**Design review: a 90-residue minibinder against a NERD domain-containing protein**

The target is a NERD domain-containing protein from a Microthrixaceae bacterium, possibly one domain of it.

Target sequence: MLRHQNPAATSSDRVLKVPDGFVVRRSGNHWAVAGPTGLFLVGKAGPVPETDAERTAMGAHRLRTGLAEVLDVVPFVDPVLVSSLEGHVNGCALVEPDLLESFIAHGPRVVSEGELQLIRHHLPGVITSIELDGGLC

Starting binder sequence, the first current lead: RYMLKVFAIREGDSWVLEAYAFRGNESYEMESEIDDPDLDPDEIVEEMKRLARRFIDLVGLEPVGEQDFRIEQDDDGYERYRIIYKARPR

Predicted starting complex, target first:
Amino acid sequence: MLRHQNPAATSSDRVLKVPDGFVVRRSGNHWAVAGPTGLFLVGKAGPVPETDAERTAMGAHRLRTGLAEVLDVVPFVDPVLVSSLEGHVNGCALVEPDLLESFIAHGPRVVSEGELQLIRHHLPGVITSIELDGGLC
Amino acid sequence: RYMLKVFAIREGDSWVLEAYAFRGNESYEMESEIDDPDLDPDEIVEEMKRLARRFIDLVGLEPVGEQDFRIEQDDDGYERYRIIYKARPR
Repeated sequence: MLRHQNPAATSSDRVLKVPDGFVVRRSGNHWAVAGPTGLFLVGKAGPVPETDAERTAMGAHRLRTGLAEVLDVVPFVDPVLVSSLEGHVNGCALVEPDLLESFIAHGPRVVSEGELQLIRHHLPGVITSIELDGGLC
Repeated sequence: RYMLKVFAIREGDSWVLEAYAFRGNESYEMESEIDDPDLDPDEIVEEMKRLARRFIDLVGLEPVGEQDFRIEQDDDGYERYRIIYKARPR
């Protein structure tokens, strides 16, 4: 848990801390995260979290659809909102910033190393294609 | 407070149930396995709730708020059940 104290996001003014071995790619106001415990699309909850949840869930669907065009098997993409509020909104868990890394790290291992390497290879192109088609959200 | 995640996932001829609780750098986990691949969804959820009750009792927590329940399915049709909620020390 404490192995990575200073992860870096090379293309963003904001840093999203993820566990070792995870891949992160920012697109607009969202972060696509991939690792052994699954795929996630992380957004931030604003004043109207129901809207943010809908946008993040839609973005997760778009990301899965895009990956499905280049991968044989694509795991579910879990939409997650970062928020200081408690609870959940429209099926998106609200996760405090300090708990996000642990939230991502804790779960069944559903992505093999081979699958993760394929995701790592294709994720930039898929994100770019989605951005050219109006963005994730 | 803690965040809790409880999963049930099909592995071969069994269901593997996993429970996690975490807050900051503090975490706990517990696992259970059920050698019955033919449980229906209601039975799986009940087993998840049973594991959750044992788990929070062992850690010394109590649930706060509503549970977020989801069935997740990959492209091959493998299902994963998930319950997420918050908890606080007793």

Every structure and every effect on binding described here is computed; no laboratory binding measurement enters this document.

Trial 1. E18W + R70I likely disfavors complex formation, and the predicted loss is large. The starting design stays the current lead. On the binder, E18 lies on strand 2 against target P108. R70, on strand 4, rests on target F76, forms a salt bridge with target D78 and hydrogen-bonds through its side chain to the backbone of target G91. The model cannot place the changed binder with confidence, so its new contacts can't be read. Isoleucine has no charge to offer D78, which probably contributes, but E18W may share the blame.

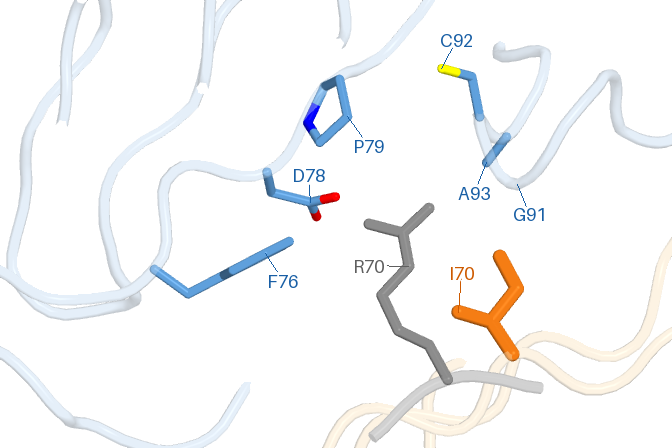
R70I, with the new side chain laid onto the earlier design's pose, near target F76, D78, P79, G91, C92 and A93; old side chain gray, new one orange, target residues blue. Each close-up shows one of several predicted models, with close polar atoms joined by dashes; the text goes by what most predictions agree on, which may be fewer bonds.

Trial 2. Following R70W + D76T, this binder is predicted to bind the target less tightly. The starting design remains the current lead. W70 has only slight contact with target D78 and G91, and the salt bridge and the packing against F76 are gone. In the nearby loop, D76 had rested on target V73, and T76 now only grazes it. Binder M3, on strand 1, also loses its contact with target V95. Tryptophan is large but uncharged, so a likely reason is that its bulk cannot replace arginine's pairing with D78. The share due to D76T is unknown.

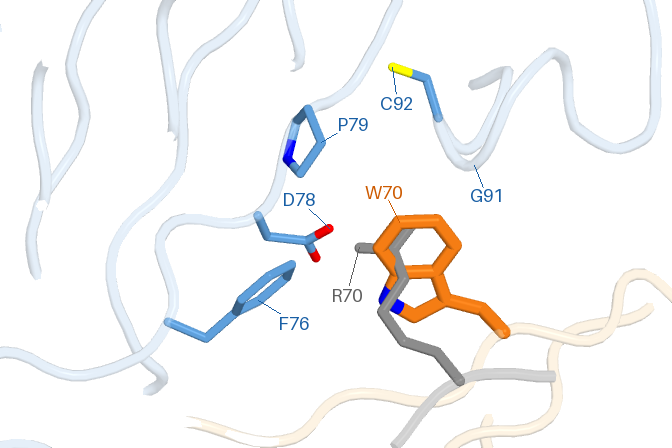
R70W beside target F76, D78, P79, G91 and C92.

Trial 3. Quick pass on F7M + Q67I: seems to hurt binding badly, by prediction. The current lead does not change. F7 sits on strand 1 of the binder, its ring against target G107 and P108. Q67, on strand 4, has only a marginal contact with target H88. With both changes in place the predicted pose is too uncertain to interpret. Methionine is greasy but has no aromatic ring, and losing that flat surface beside a glycine and a proline may matter. Q67I was changed at the same time, so the cause stays open.

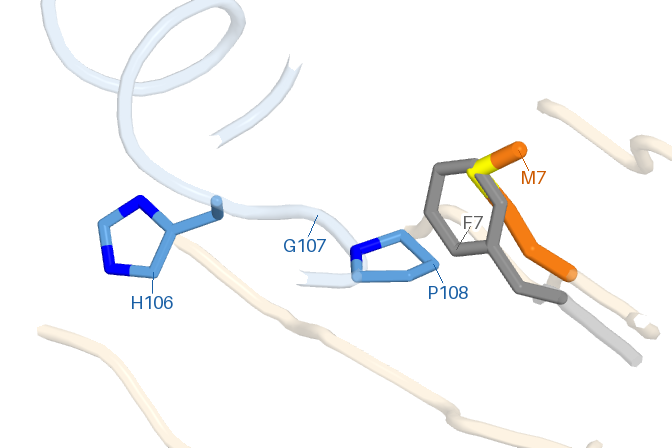
F7M beside target H106, G107 and P108.

Trial 4. E18I + E26D likely disfavors complex formation, according to the model. The starting design is kept. E18 lies along target P108 in the current lead, whereas I18 has little more than a passing contact there. E26, on strand 3, has no steady contact with the target either as glutamate or as aspartate. Isoleucine is the shorter side chain, so it may simply reach P108 less well. The contacts offer no account of what E26D contributes.

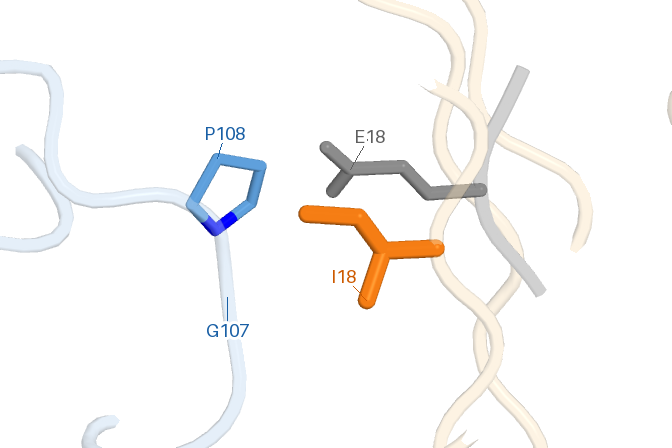
E18I beside target G107 and P108.

Trial 5. Following S27T + D74I, this binder is expected to bind the target less tightly, and the current lead stands. T27, on strand 3, keeps the packing of S27 against target H106 and adds a hydrogen bond to it, so nothing visible is lost there. D74, at the end of strand 4, lies at the margin of target R64, V74 and P75. I74 instead forms a backbone-to-backbone hydrogen bond with target F76. Next door, D75 loses its salt bridge with target R64 and D76 loses its contact with V73. One plausible reason is that isoleucine removes a negative charge close to the positive R64.

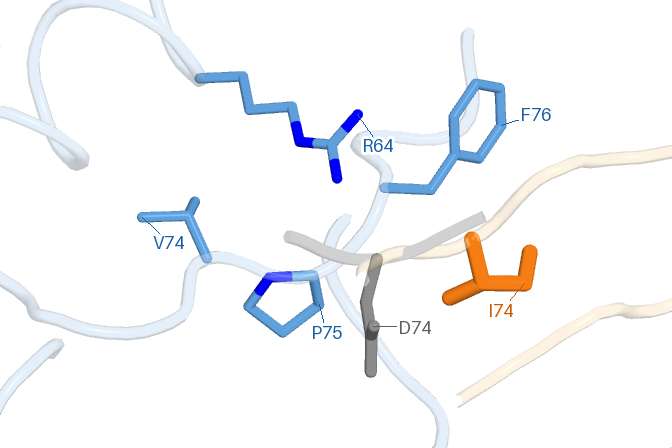
D74I beside target R64, V74, P75 and F76.

Trial 6. Quick pass on R70F + D75N: seems to hurt binding, with a large predicted loss. The starting design stays in front. R70 has the three contacts described in trial 1. D75, in the loop after strand 4, forms a salt bridge with target R64, and its side chain hydrogen-bonds to the backbone of target V74. No trustworthy pose comes out for the double change. Phenylalanine and asparagine are both uncharged, so each gives up the chance of a salt bridge, and the trial cannot say which loss weighs more.

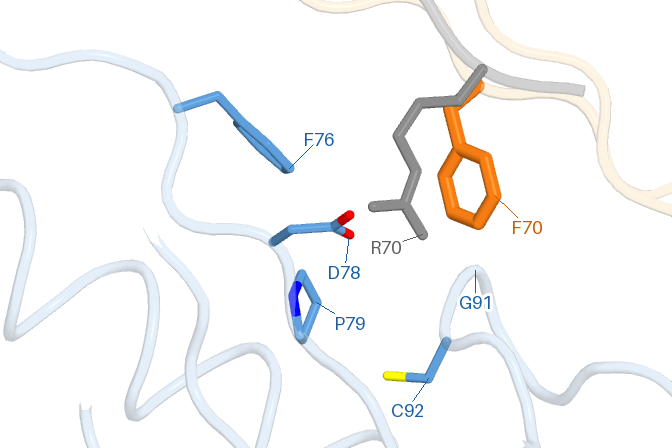
R70F beside target F76, D78, P79, G91 and C92.

Trial 7. Y20W + E26R likely disfavors complex formation, and strongly so in the prediction. The current lead is unchanged. Y20, on strand 2, lies over target H106 and G107, and its side chain hydrogen-bonds to the backbone of G107. E26 has no steady contact with the target. The model finds no placement it can stand behind for the changed binder. Tryptophan is bulkier than tyrosine and lacks its hydroxyl, so a poorer fit is a reasonable inference, though E26R also reverses a charge.

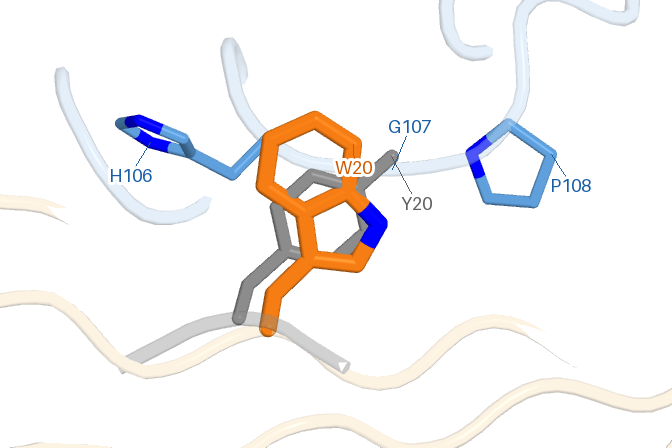
Y20W beside target H106, G107 and P108.

Trial 8. Following V64N + R70L, this binder is predicted to bind the target less tightly. The starting design is still the current lead. L70 touches target D78 and G91 only lightly, without the salt bridge, the hydrogen bond or the packing on F76. V64, on strand 4, had a faint contact with target E86, and N64 has none that lasts. D76 also comes away from target V73. Leucine cannot pair with the acidic D78, which is the likeliest reason, with V64N as a possible contributor.

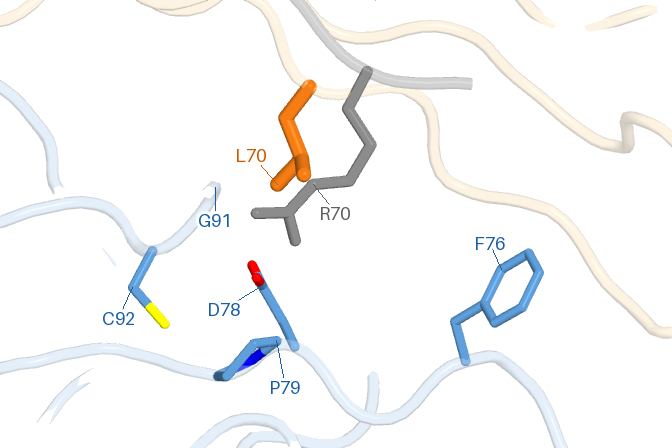
R70L beside target F76, D78, P79, G91 and C92.

Trial 9. Quick pass on N25L + R70Y: seems to hurt binding a great deal, by prediction. The current lead stays put. N25 is in the loop between strands 2 and 3 and makes no steady contact with the target. R70 is again the residue with contacts to lose. The predicted pose is not reliable enough to show what Y70 does. Tyrosine can hydrogen-bond but has no positive charge for target D78, which probably counts against it. N25L puts a greasy side chain in a loop, and its effect cannot be separated.

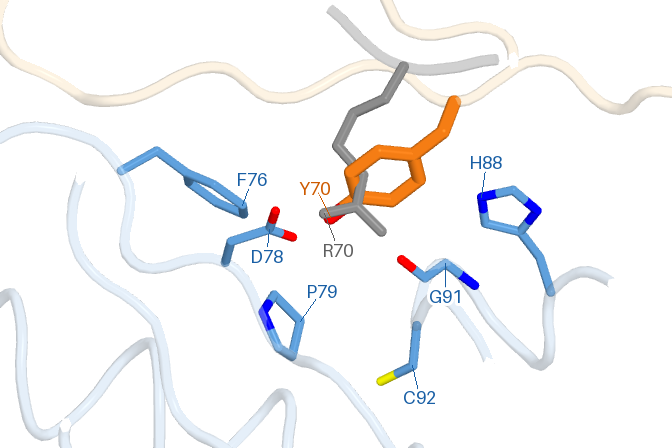
R70Y beside target F76, D78, P79, H88, G91 and C92.

Trial 10. R1Y + F22S likely disfavors complex formation, again by a wide predicted margin. The starting design is retained. R1, at the start of the binder, forms a salt bridge with target E86. F22, on strand 2, is buried among target L99, S102, F103 and H106. The changed binder has no dependable pose. Serine is small and polar, a poor substitute for a large ring in a greasy pocket, and tyrosine cannot replace the charge of R1. Either loss could be responsible.

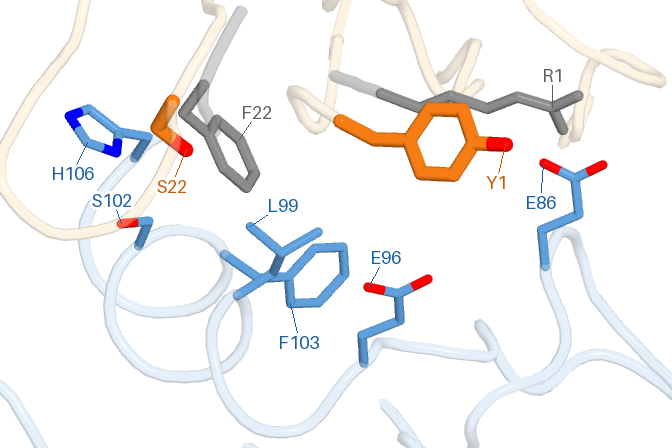
F22S and R1Y beside target E86, E96, L99, S102, F103 and H106.

Trial 11. Following E66L + D75S, this binder is predicted to bind the target far more tightly. Both changes are carried forward, and this design becomes the current lead. S75 gives up the salt bridge with target R64 but lies against target V74, hydrogen-bonding to it through both backbone and side chain. E66, on strand 4, had a slight contact with target H88, and L66 has no steady one. Elsewhere, Y20 gains contact with target P108, R23 with L99 and D74 with V73. Serine's small size may let the loop settle closer to V74, but the contacts don't show how much E66L adds.

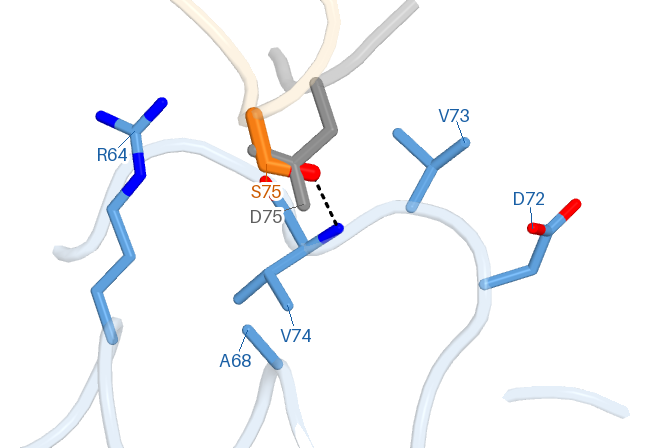
D75S beside target R64, A68, D72, V73 and V74.

Trial 12. Quick pass on F7Y + K86R: seems to help binding, by prediction. Both changes are kept, and the current lead now carries them along with L66 and S75. Y7 holds the same place as F7 against target G107 and P108. K86, on strand 5, only skirted target G87 and L94, while R86 forms salt bridges with target E86 and E96. Q67 now hydrogen-bonds to the backbone of G87 and, through its own backbone, to H88. Y20 loses P108 and R23 loses L99. Arginine's charge between two glutamates is a likely source of the gain, though F7Y is not isolated.

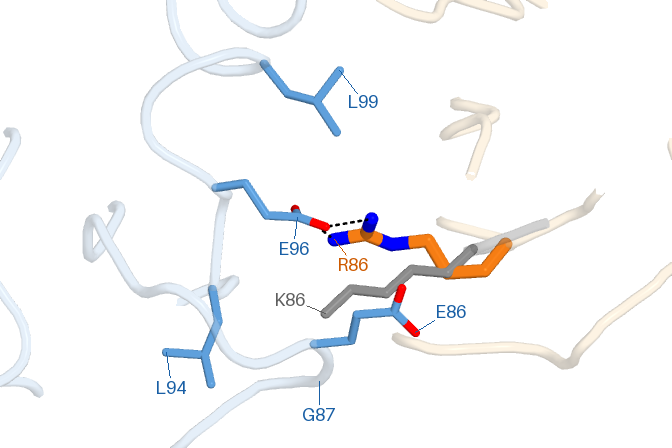
K86R beside target E86, G87, L94, E96 and L99.

Trial 13. Y7W + Y20F likely disfavors complex formation, by prediction. The design from trial 12 remains the current lead. W7 still covers target G107 and P108, F20 still covers H106 and G107, and F22 even gains contact with L99. These contacts do not explain the weaker prediction. Both changes remove a tyrosine hydroxyl, which may matter in ways the contacts miss.

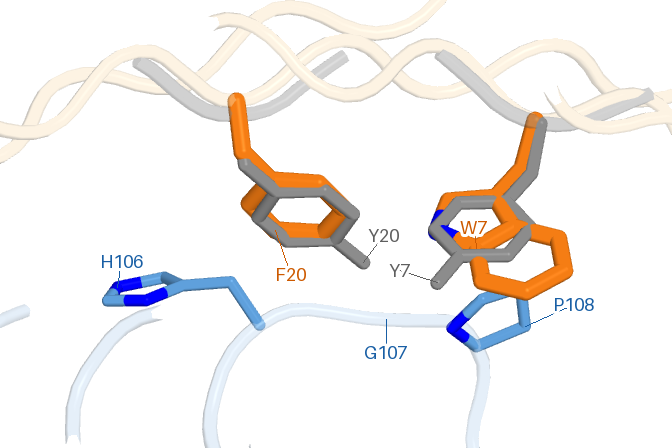
Y20F and Y7W beside target H106, G107 and P108, with the old binder laid onto the new pose.

Trial 14. Following Y20H + Q67D, this binder is modelled to bind the target less tightly, so the current lead holds. H20 keeps the packing over target H106 and G107, and E18 gains contact with P108. At position 67 the loss is clear: glutamine's hydrogen bonds to G87, H88 and L94 disappear, and D67 has no steady contact. Aspartate is shorter and negatively charged, so it probably cannot do glutamine's job here. Y20H may also contribute.

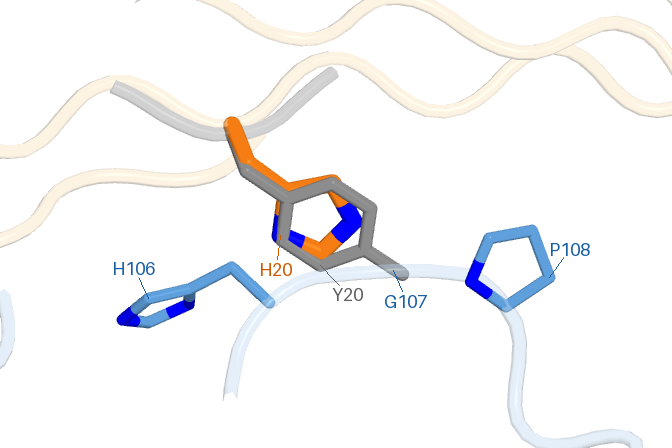
Y20H beside target H106, G107 and P108, with the old binder laid onto the new pose.

Trial 15. Quick pass on Q67D + I71R: seems to hurt binding, in the model's estimate. The current lead is unchanged. Q67D appears again with a different partner, and D67 keeps only a faint contact with target H88. I71, on strand 4, has no steady contact with the target, and neither does R71. The shorter, charged side chain at 67 is again the likelier reason, although I71R could disturb the binder itself.

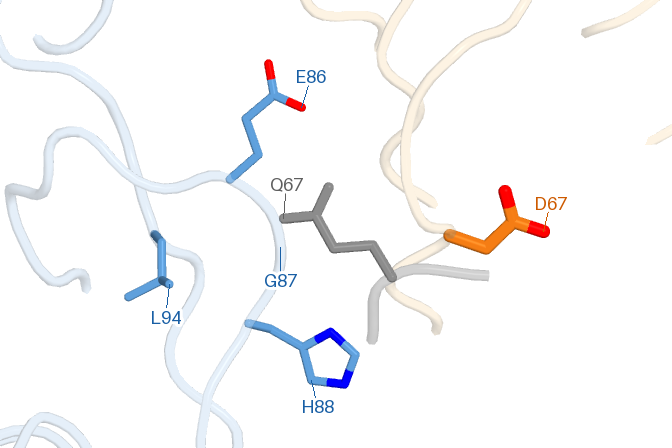
Q67D beside target E86, G87, H88 and L94.

Trial 16. I9V + R82Y likely disfavors complex formation, with a large predicted drop. The current lead stays as it was. I9, on strand 1, rests on target P108, and R82, on strand 5, forms a salt bridge with target D78. The changed binder cannot be placed confidently. Tyrosine has no positive charge for D78, which is the plainer inference; valine is only slightly smaller than isoleucine. The two are not separated.

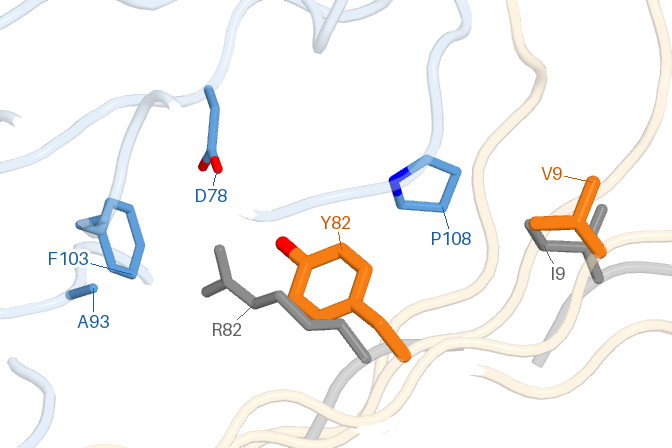
R82Y and I9V beside target D78, A93, F103 and P108.

The overall best is therefore the design from trial 12, which carries F7Y, E66L, D75S and K86R and is predicted to bind far more tightly than the start.

Final binder sequence: RYMLKVYAIREGDSWVLEAYAFRGNESYEMESEIDDPDLDPDEIVEEMKRLARRFIDLVGLEPVGLQDFRIEQDSDGYERYRIIYRARPR

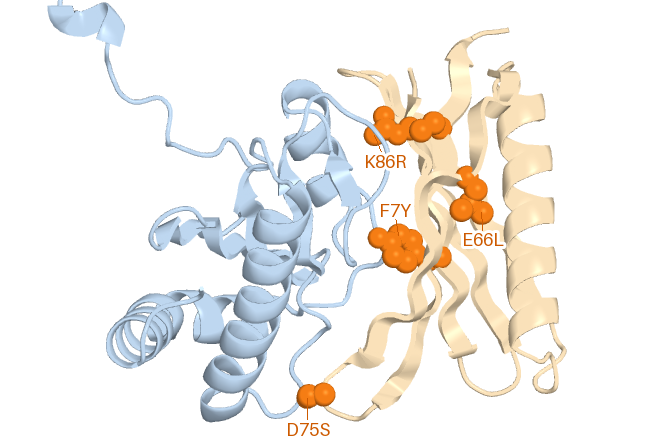
The whole final complex, target pale blue and binder pale orange, with the side chains that differ from the start as orange spheres.

The predictions favor a binder that answers this target's acidic residues with arginine. Target D78 is met by R70 and R82. Isoleucine, tryptophan, phenylalanine, leucine and tyrosine at 70 all came out worse, each alongside another change, and none can carry arginine's positive charge. Keeping arginine at 70 is thus the best-supported lesson, while the case for R82 rests on one paired trial. Target E86 and E96 are met by R86, with R1 also pairing with E86.

Around target L99, S102, F103 and H106, the predictions favor a large greasy side chain such as F22, supported by M3 and I84. Serine at 22 is best avoided, though it was tried only together with R1Y. Over target G107 and P108, aromatic residues at 7 and 20 suit the surface. Tyrosine is the safest choice at both, but the contacts do not say why tryptophan, phenylalanine or histidine fared worse in their pairings.

At position 67, a side chain long enough to hydrogen-bond to the backbone near target G87 is favored, and aspartate is disfavored in two different pairings. At 75, beside target V74, small polar serine belongs to the most improved design, while asparagine was seen only alongside the loss of R70. The salt bridge from 75 to target R64 therefore looks dispensable, with the caution that E66L arrived in the same step as D75S.